# Side-chain swaps in an antibody Fv against a bacterial PqqD family protein

The target, a PqqD family protein from bacteria: MTDEPSFATVRPRRLLEWREEDGRCVLLRPRLGSSRLARWVAGLGGDPYYRIRLDEVGTLIWKACDGQTALADIVARMRKRFGDQVEPADRRLAQFVRKMVKGRMITVDHPEETGDRRQETGGAGGLRRL

The starting Fv: VH: QVQLVQSGAEVKKPGASVKVSCKASGYDFRYSDINWVRQAPGQGLEWMGEIDNLTDDTYYDEKFQGRVTMTRDTSISTAYMELSRLRSDDTAVYYCARAFIFEENYFDYWGQGTTVTVSS VL: DIQMTQSPSFLSASVGDRVTITCRASQSISSYLAWYQQKPEKAPKRLIYKASTLASGVPSRFSGSGSGTEFTLTISSLQPEDFATYYCQQVFSDSKTFGQGTKLEIK

Modelled complex:
């Protein structure tokens, strides 16, 4: 096994604007391919966004995609919150992540970048308190 | 170690079909797309399409719509590309390439290539 | 369909030179670009992804830059093993198109 990314090291990060309505995330995908064009259309009174509504499981996953939480920890949160309803949780998370990456809604960070940043520890390294 | 091993060279006549295989090892095959890329002699790389090994969803470049079929068999970690109604300008080296779920859509490992020759 | 145009098509250089290869997209692709090196009769090898991130095992003399529509691959000090053909690829759209390639030859 090389230094290949894994559930323990990959940290997904959101790329879309979003809001929360009634405990569920609503993702805002620009109709015109960019947020600048979308905001310009909104200024003219148009609807610049496709709205993507997530269910409870999707909402938990989306909120956890902060660039700081590894996939393994997201799986653990899914199991704690939803129990057997989300099993097999790791495959379900993998499918969600792949769909969101293909849709340009999230990106993933690689272990190489994480490893390098963890070694750069000046004052920042002490910010993780337990 | 991740490895993609392709089937051997093929010689075909115009109008025939060819089916190239790509056997993956060293990772969970389901967590990838397999992309197919060809290269005619002395020419550049041409993307043909992809198959999502988890969902069986495919997407083909417009140039190949109606002539290409991409399939996979997850039980043997193998992807296939079939190109029908072959023409002489389909002569090329055909590559499979992995887009791993955690590498986004970037191709990190490639097969060795399969030479397909279409001649009268 | 997003067209990728590389320049130059051919580049002649000496060992030790700094070389620059440019890739231009017909529309914005954000930073969804990769660079590949291909030697004769070999499969391509990924050098750069996400426009500027160096792939594992690739020497630090390779670097990538750009976003939007214009991207650059730079080799800071050309080595004998760097004589090859180089391709850019966009992965922004569903159709993952390549540039036409740049053949880098020894002067």
């Amino acid at each position: 096994m090389t230094d290949e990314p894994s559930f323990a090291t990959v940290r997904p990060r959101r790329l879309l604007e979003w809001r929360e309505e009634d405990g569920r995330c609503v993702l805002l995908r620009p109709r015109l391919g960019s947020s600048r064009l979308a905001r310009w259309v909104a200024g003219l009174g148009g609807d610049p966004y496709y709205r993507i509504r997530l269910d409870e499981v999707g909402t938990l996953i989306w909120k956890a995609c902060d660039g700081q939480t590894a996939l393994a920890d997201i799986v653990a949160r899914m199991r704690k919150r939803f129990g057997d309803q989300v099993e097999p949780a790791d495959r379900r998370l993998a499918q969600f992540v792949r769909k969101m990456v293909k849709g340009r809604m999230i990106t993933v960070d690689h272990p190489e970048e994480t490893g390098d940043r963890r070694q750069e520890t000046g004052g920042a390294g002490g910010l993780r308190r337990l | 170690q991740v490895q993609l091993v392709q089937s051997g060279a093929e010689v075909k006549k115009p109008g025939a079909s060819v089916k190239v295989s790509c056997k993956a090892s060293g990772y969970d095959f389901r967590y990838s797309d397999i992309n197919w890329v060809r290269q005619a002699p002395g020419q550049g790389l041409e993307w043909m399409g992809e198959i999502d090994n988890l969902t069986d969803d495919t997407y083909y470049d417009e140039k190949f719509q109606g002539r290409v079929t991409m399939t996979r068999d997850t039980s043997i970690s193998t992807a296939y590309m079939e190109l029908s109604r072959l023409r002489s300008d389909d002569t090329a080296v055909y590559y499979c390439a992995r887009a791993f779920i955690f590498e986004e859509n970037y191709f990190d490992y490639w097969g060795q290539g399969t030479t397909v020759t279409v001649s009268s | 369909d997003i067209q990728m145009t590389q320049s130059p098509s051919f580049l002649s250089a000496s060992v030790g030179d700094r070389v620059t290869i440019t890739c231009r997209a017909s529309q914005s692709i954000s930073s969804y670009l990769a660079w590949y090196q291909q030697k004769p009769e070999k499969a391509p090898k990924r050098l750069i992804y996400k426009a500027s991130t160096l792939a594992s095992g690739v020497p630090s003399r390779f670097s990538g830059s750009g976003s939007g529509t214009e991207f650059t691959l730079t080799i800071s000090s050309l080595q004998p093993e760097d004589f090859a053909t180089y391709y850019c690829q966009q992965v922004f759209s569903d159709s993952k198109t390549f540039g036409q390639g740049t053949k880098l030859e020894i002067k």

The site centred on a target helix carrying the basic residues R91, R98 and K102, with A94 and V101 between them and R104 in the loop beyond. Alongside lay a strand containing T107 and V108, and an N-terminal stretch with E4, F7 and V10.

All the structures and binding effects here came from computation, and none was measured. H: and L: mark the binder's heavy and light chains, and residues without a prefix belong to the target. Numbering is sequential along each chain and follows no antibody scheme.

## The basic helix and the R104 loop

The first variant combined H:D33G and H:I101L. In the starting design, H:D33 in CDR-H1 formed salt bridges with target R98 and K102, while H:I101 in CDR-H3 rested against A94 and R98. The binder with these swaps was predicted to underperform the start by a wide margin. It could not be placed reliably on the target. Removing a carboxylate from a basic patch was a plausible cause, but the leucine may have contributed too.

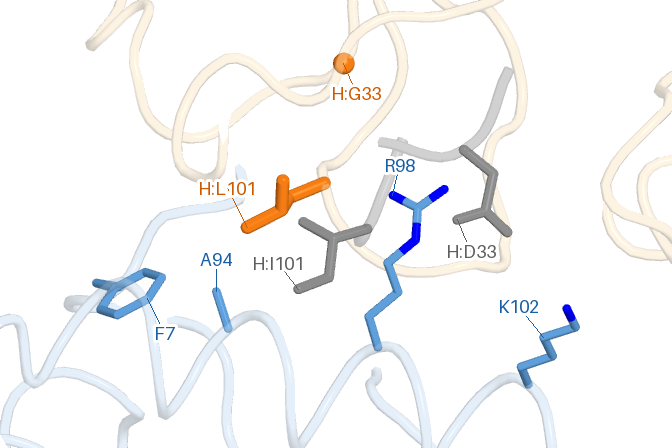
H:D33G and H:I101L near target F7, A94, R98 and K102, with old side chains in gray, new ones in orange and target residues in blue. Each close-up shows one of several predicted models, with close polar atoms joined by dashes; the text goes by what most predictions agree on, which may be fewer bonds.

Next, L:Y32Q replaced the CDR-L1 tyrosine that lay against target R104. This swap was predicted to reduce affinity, so the start remained the running best. The model offered no dependable pose. An aromatic ring gives arginine a broad, flat surface to lie on, and glutamine probably made a poor substitute.

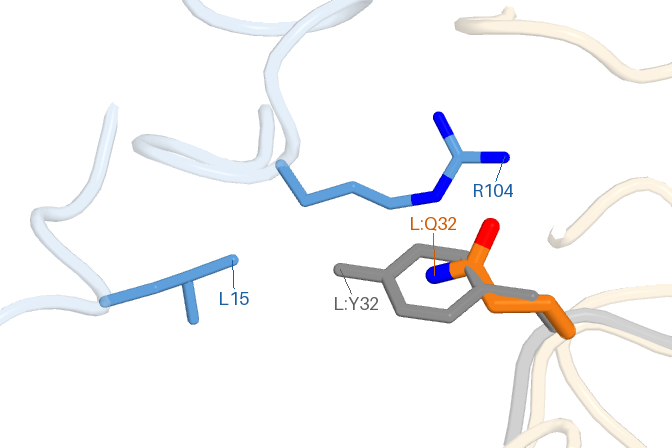
L:Y32Q with target L15 and R104.

H:D33E lengthened the acid that paired with target R98 and K102 by one methylene. The computed verdict was that it destabilized binding. Glutamate kept the salt bridges and also packed against those residues, while H:F102 lost its contact with target S6. Charge alone was apparently not enough, and the longer side chain may have nudged the neighbouring loop out of position.

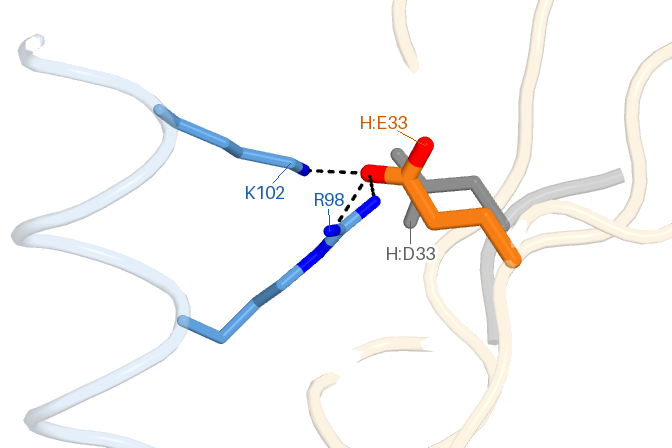
H:D33E with target R98 and K102.

H:I101F put an aromatic ring where isoleucine had touched target A94 and R98. The short version was better predicted binding, and this variant became the running best. The phenylalanine lay against R98 without the A94 contact, and H:N105 gained a hydrogen bond to R98. A ring beside the arginine, together with that new bond, could explain the gain.

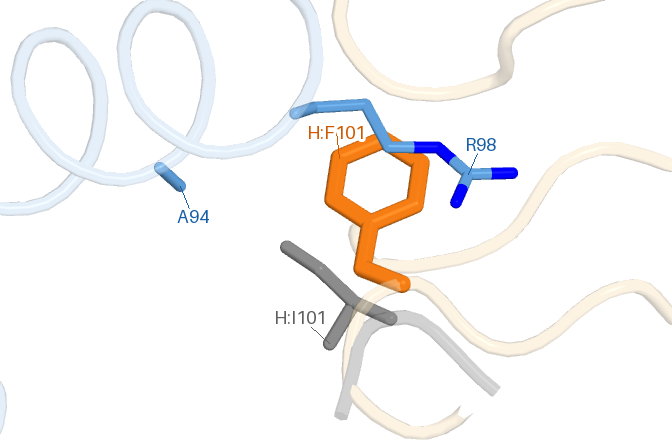
H:I101F with target A94 and R98.

With H:F101 carried forward, the next variant paired H:L54T with L:Y32D. The CDR-H2 leucine had covered target R91, A94 and Q95, and the tyrosine still sat against R104. This binder fell far short of the running best in the prediction, and no trustworthy pose emerged. Both swaps traded packing surface for a smaller polar group, so either could have been responsible. Offering R104 an acid did not rescue the pair.

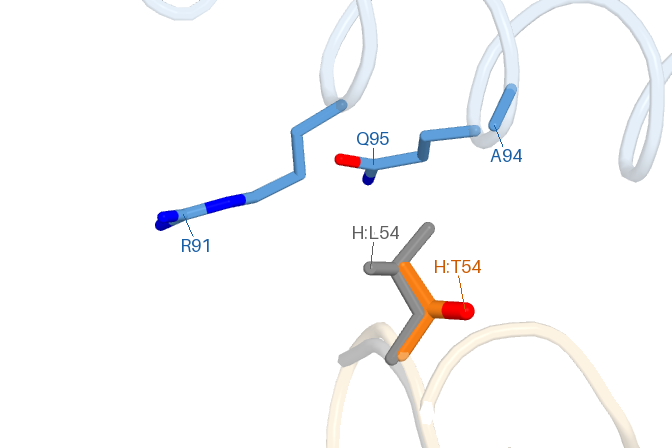
H:L54T, with the variant overlaid on the earlier design's pose, beside target R91, A94 and Q95.

## Charged residues in and around CDR-H3

H:R98E and H:E103D came together. The binder's H:R98 had formed a salt bridge with target E4, and H:E103 had touched P5. The pair was predicted to reduce affinity sharply, and its binding geometry was left unresolved. Reversing the charge opposite E4 would be expected to turn attraction into repulsion, although the effect of shortening H:E103 could not be separated out.

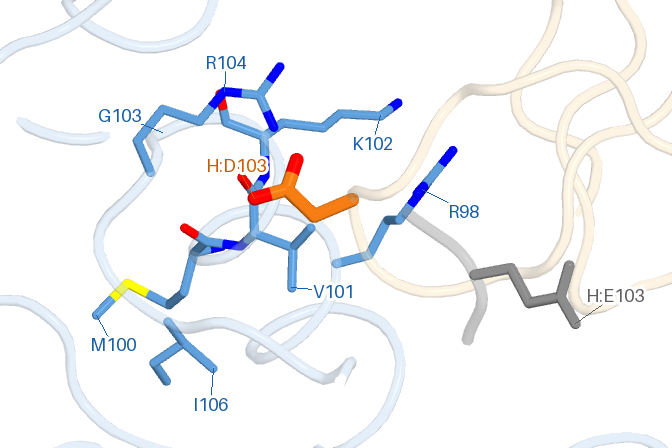
H:E103D, with the variant superimposed on the earlier design's pose, near target R98, V101, K102 and R104.

Another variant joined H:E104G to L:V91A. H:E104 had hydrogen-bonded to target T107 and the backbone of V108, packed against V108, and used its own backbone to bond to R98. L:V91 had made a backbone hydrogen bond to R104. The modelled verdict was a large destabilization of binding, with no reliable complex to inspect. Glycine removed the side chain that reached the strand and may have loosened CDR-H3, though the light-chain swap could have shared the blame.

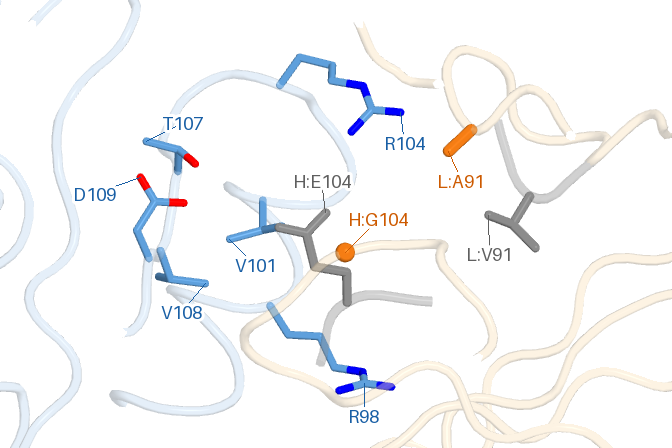
H:E104G and L:V91A with target R98, V101, R104, T107 and V108.

H:D33Q placed a neutral amide where aspartate had bridged to target R98 and K102. In short, binding was expected to be far worse. The model did not settle on a pose. Because glutamine fared so badly and the similarly sized glutamate had cost less, this position seemed to need negative charge first and short reach second. The two swaps were, however, made on slightly different backgrounds.

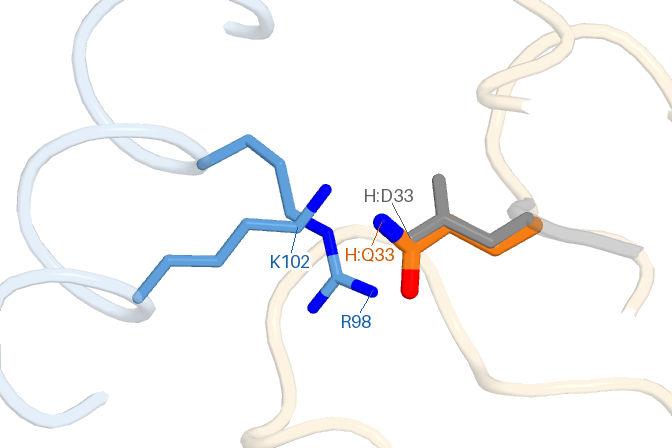
H:D33Q, with the variant placed on the earlier design's pose, beside target R98 and K102.

H:E104P exchanged the glutamate that bonded to target R98, T107 and V108 for proline. The binder with this swap was predicted to underperform the running best. Its pose shifted, and the proline settled against V101 and K102. H:D52 gained a salt bridge to R98 and H:F101 reached A94, but H:Y31 left F7, H:E103 left P5, and H:N105 lost its bond to R98. Proline has neither a backbone NH nor a polar side chain, and its new packing probably did not repay the lost hydrogen bonds.

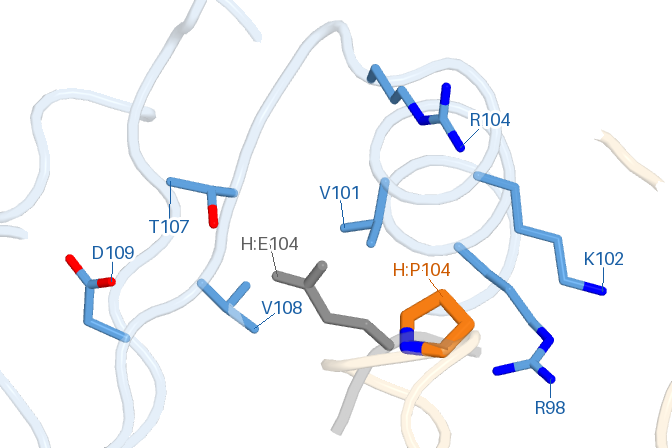
H:E104P with target R98, V101, K102, T107 and V108.

## CDR-H2 and the tip of CDR-H3

The following variant combined H:D52Y with H:E104P. In the running best, H:D52 formed a salt bridge with target K102, and H:E104 still bonded to R98, T107 and V108. The combination was predicted to enhance affinity. It became the running best, adding both swaps to H:I101F.

In a shifted pose, the tyrosine leaned on R98 and the proline on R98, V101 and K102. H:E50 picked up a salt bridge to K102 as H:D33 lost its own to that lysine. H:Y31 gained packing and a hydrogen bond with D90, while H:F100 came away from E4 and P5. Since proline alone had hurt, the tyrosine made the difference in this background, perhaps by supporting the new seating on the helix. Whether it would have helped without the proline was not tested.

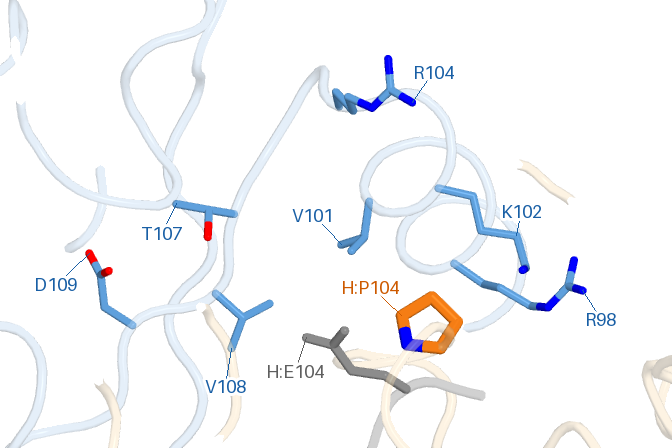
H:E104P in the variant that also carried H:D52Y, with target R98, V101, K102, T107 and V108.

H:F101V was then paired with L:Y32K. By now H:F101 sat in a hydrophobic patch formed by target F7, L71, A94 and V97, and L:Y32 remained against R104. The computed verdict was strongly destabilizing for binding, and no credible pose was found. Valine was probably too small for the patch, and lysine would have brought positive charge toward an arginine. Either or both could have driven the loss.

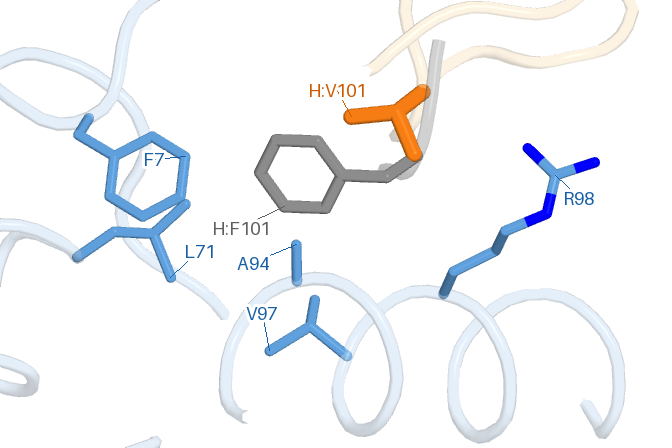
H:F101V with target F7, L71, A94, V97 and R98.

H:Y52Q and L:F92W each changed an aromatic residue beside an arginine. H:Y52 had lain against target R98, while L:F92 had packed against R104 and bonded to it through the backbone. The short version was worse predicted binding. Glutamine touched R98 and hydrogen-bonded to it, and tryptophan preserved the R104 contacts. The pose moved, however, bringing H:Y27 onto E4 and H:F100 onto P5 and V10, while H:Y31 lost its packing against D90 and R91 and H:F101 left F7. Those losses may have outweighed the gains, but neither swap was tested alone.

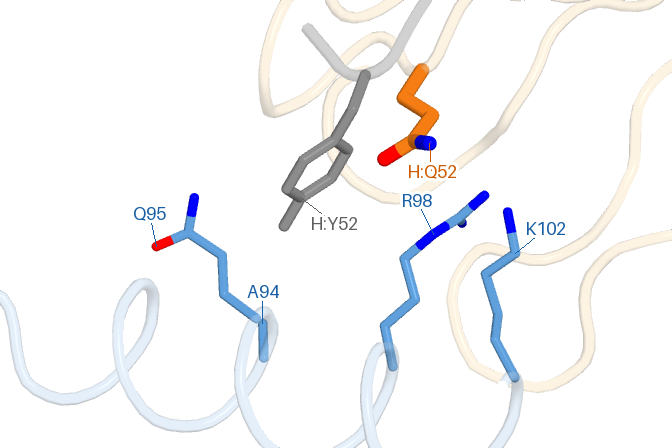
H:Y52Q with target A94, Q95, R98 and K102.

Next came H:L54E with H:F102S. The leucine had been touching target R91, and the phenylalanine had covered P5, V10 and V108. The binder with these swaps was predicted to outbind the running best, and it took that place.

Glutamate kept the packing against R91 and added a salt bridge, while serine retained only the V10 contact. Elsewhere, H:E50 gained a salt bridge to R98, and H:Y52 and H:T55 reached Q95. H:Y31 lost its packing against D90, and H:N105 lost a hydrogen bond to K102. Better charge pairing along the helix was an appealing explanation, but the serine could have helped, done nothing or carried a cost.

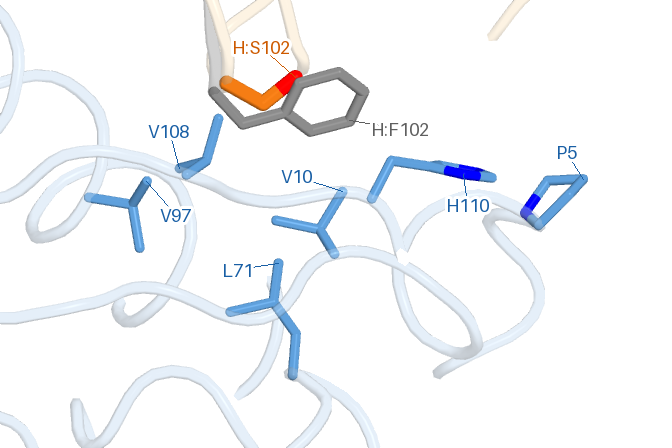
H:F102S with target P5, V10, L71, V97, V108 and H110.

## CDR-H1 and the surface around R91

On that new background, H:Y31F removed the hydroxyl from a tyrosine that hydrogen-bonded to target D90 and touched E4, F7, R91 and A94. The swap was predicted to be about neutral for affinity, and it was not carried forward. Phenylalanine packed against F7, D90, R91 and A94, and H:T55 lost contact with Q95. The ring seemed to do most of the work here, with the hydrogen bond adding little.

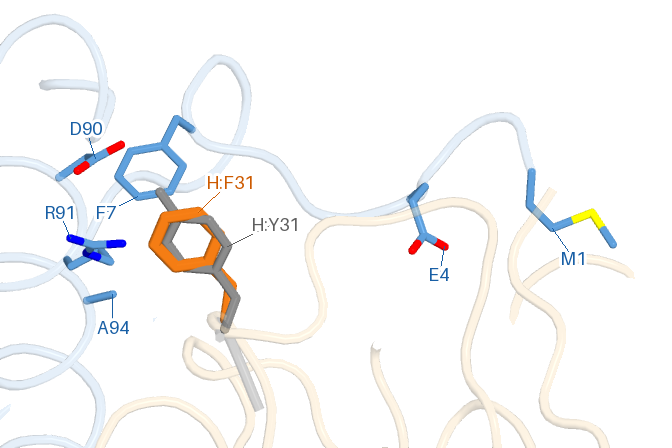
H:Y31F with target E4, F7, D90, R91 and A94.

H:R30W was tried together with L:F92D. H:R30 had rested against target R91 despite their like charges, and L:F92 had met R104 through packing and a backbone hydrogen bond. The modelled verdict was that the pair destabilized binding.

Tryptophan lay against R91 and Q95, while aspartate kept the backbone bond and formed a salt bridge with R104. As the pose shifted, H:D28 paired with R91, and H:Y52 left Q95 and gained packing and a hydrogen bond with K102. Target R98, meanwhile, lost its packing with H:D33 and its salt bridge with H:E50. New interactions at the edges may have come at the expense of the centre, though the cost could not be assigned to either swap.

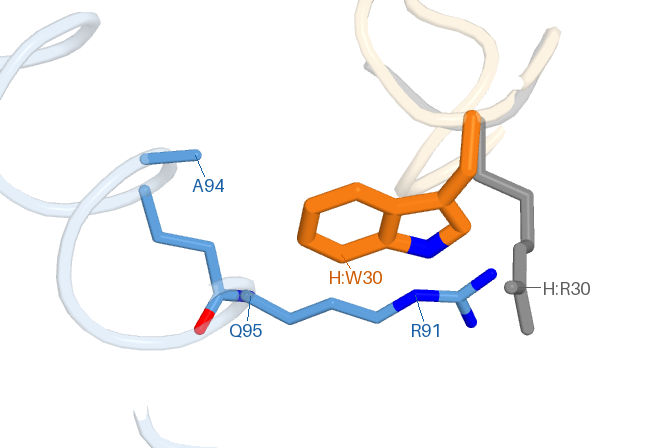
H:R30W, with the old binder overlaid on the new pose, beside target R91, A94 and Q95.

## The interface as a whole

The overall best design carried H:D52Y, H:L54E, H:I101F, H:F102S and H:E104P, with the light chain unchanged. It was predicted to bind far better than the start, and its interface was modelled with confidence.

Its sequence: VH: QVQLVQSGAEVKKPGASVKVSCKASGYDFRYSDINWVRQAPGQGLEWMGEIYNETDDTYYDEKFQGRVTMTRDTSISTAYMELSRLRSDDTAVYYCARAFFSEPNYFDYWGQGTTVTVSS VL: DIQMTQSPSFLSASVGDRVTITCRASQSISSYLAWYQQKPEKAPKRLIYKASTLASGVPSRFSGSGSGTEFTLTISSLQPEDFATYYCQQVFSDSKTFGQGTKLEIK

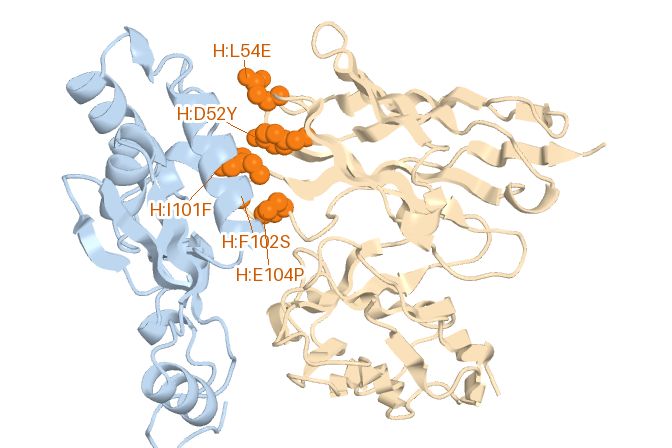
The whole final complex, with the target in pale blue, the binder in pale orange and the side chains that differ from the start as orange spheres.

The predictions favored a binder that met the basic helix with both acids and rings. Target R98 was the hub, pairing with H:D33, H:E50 and H:D57 and lying against H:Y52, while H:E50 also paired with K102 and H:E54 with R91. The clearest single-swap evidence supported a short acid at H:33 and aromatic residues at H:101 and L:32. H:F101 ended up in the patch formed by F7, L71, A94 and V97, and L:Y32 stayed against R104. Either tyrosine or phenylalanine served at H:31, whereas proline at H:104 was favored only alongside H:Y52.

The predictions argued against neutralizing or lengthening H:D33 and against replacing the L:Y32 ring with a polar side chain. Less directly, since the evidence came from paired swaps, they disfavored shrinking H:F101, giving up the H:Y52 ring, putting glycine at H:104 and reversing the charge of H:R98. An added salt bridge or hydrogen bond was no guarantee of better predicted binding when the pose shifted and existing contacts with the helix were lost.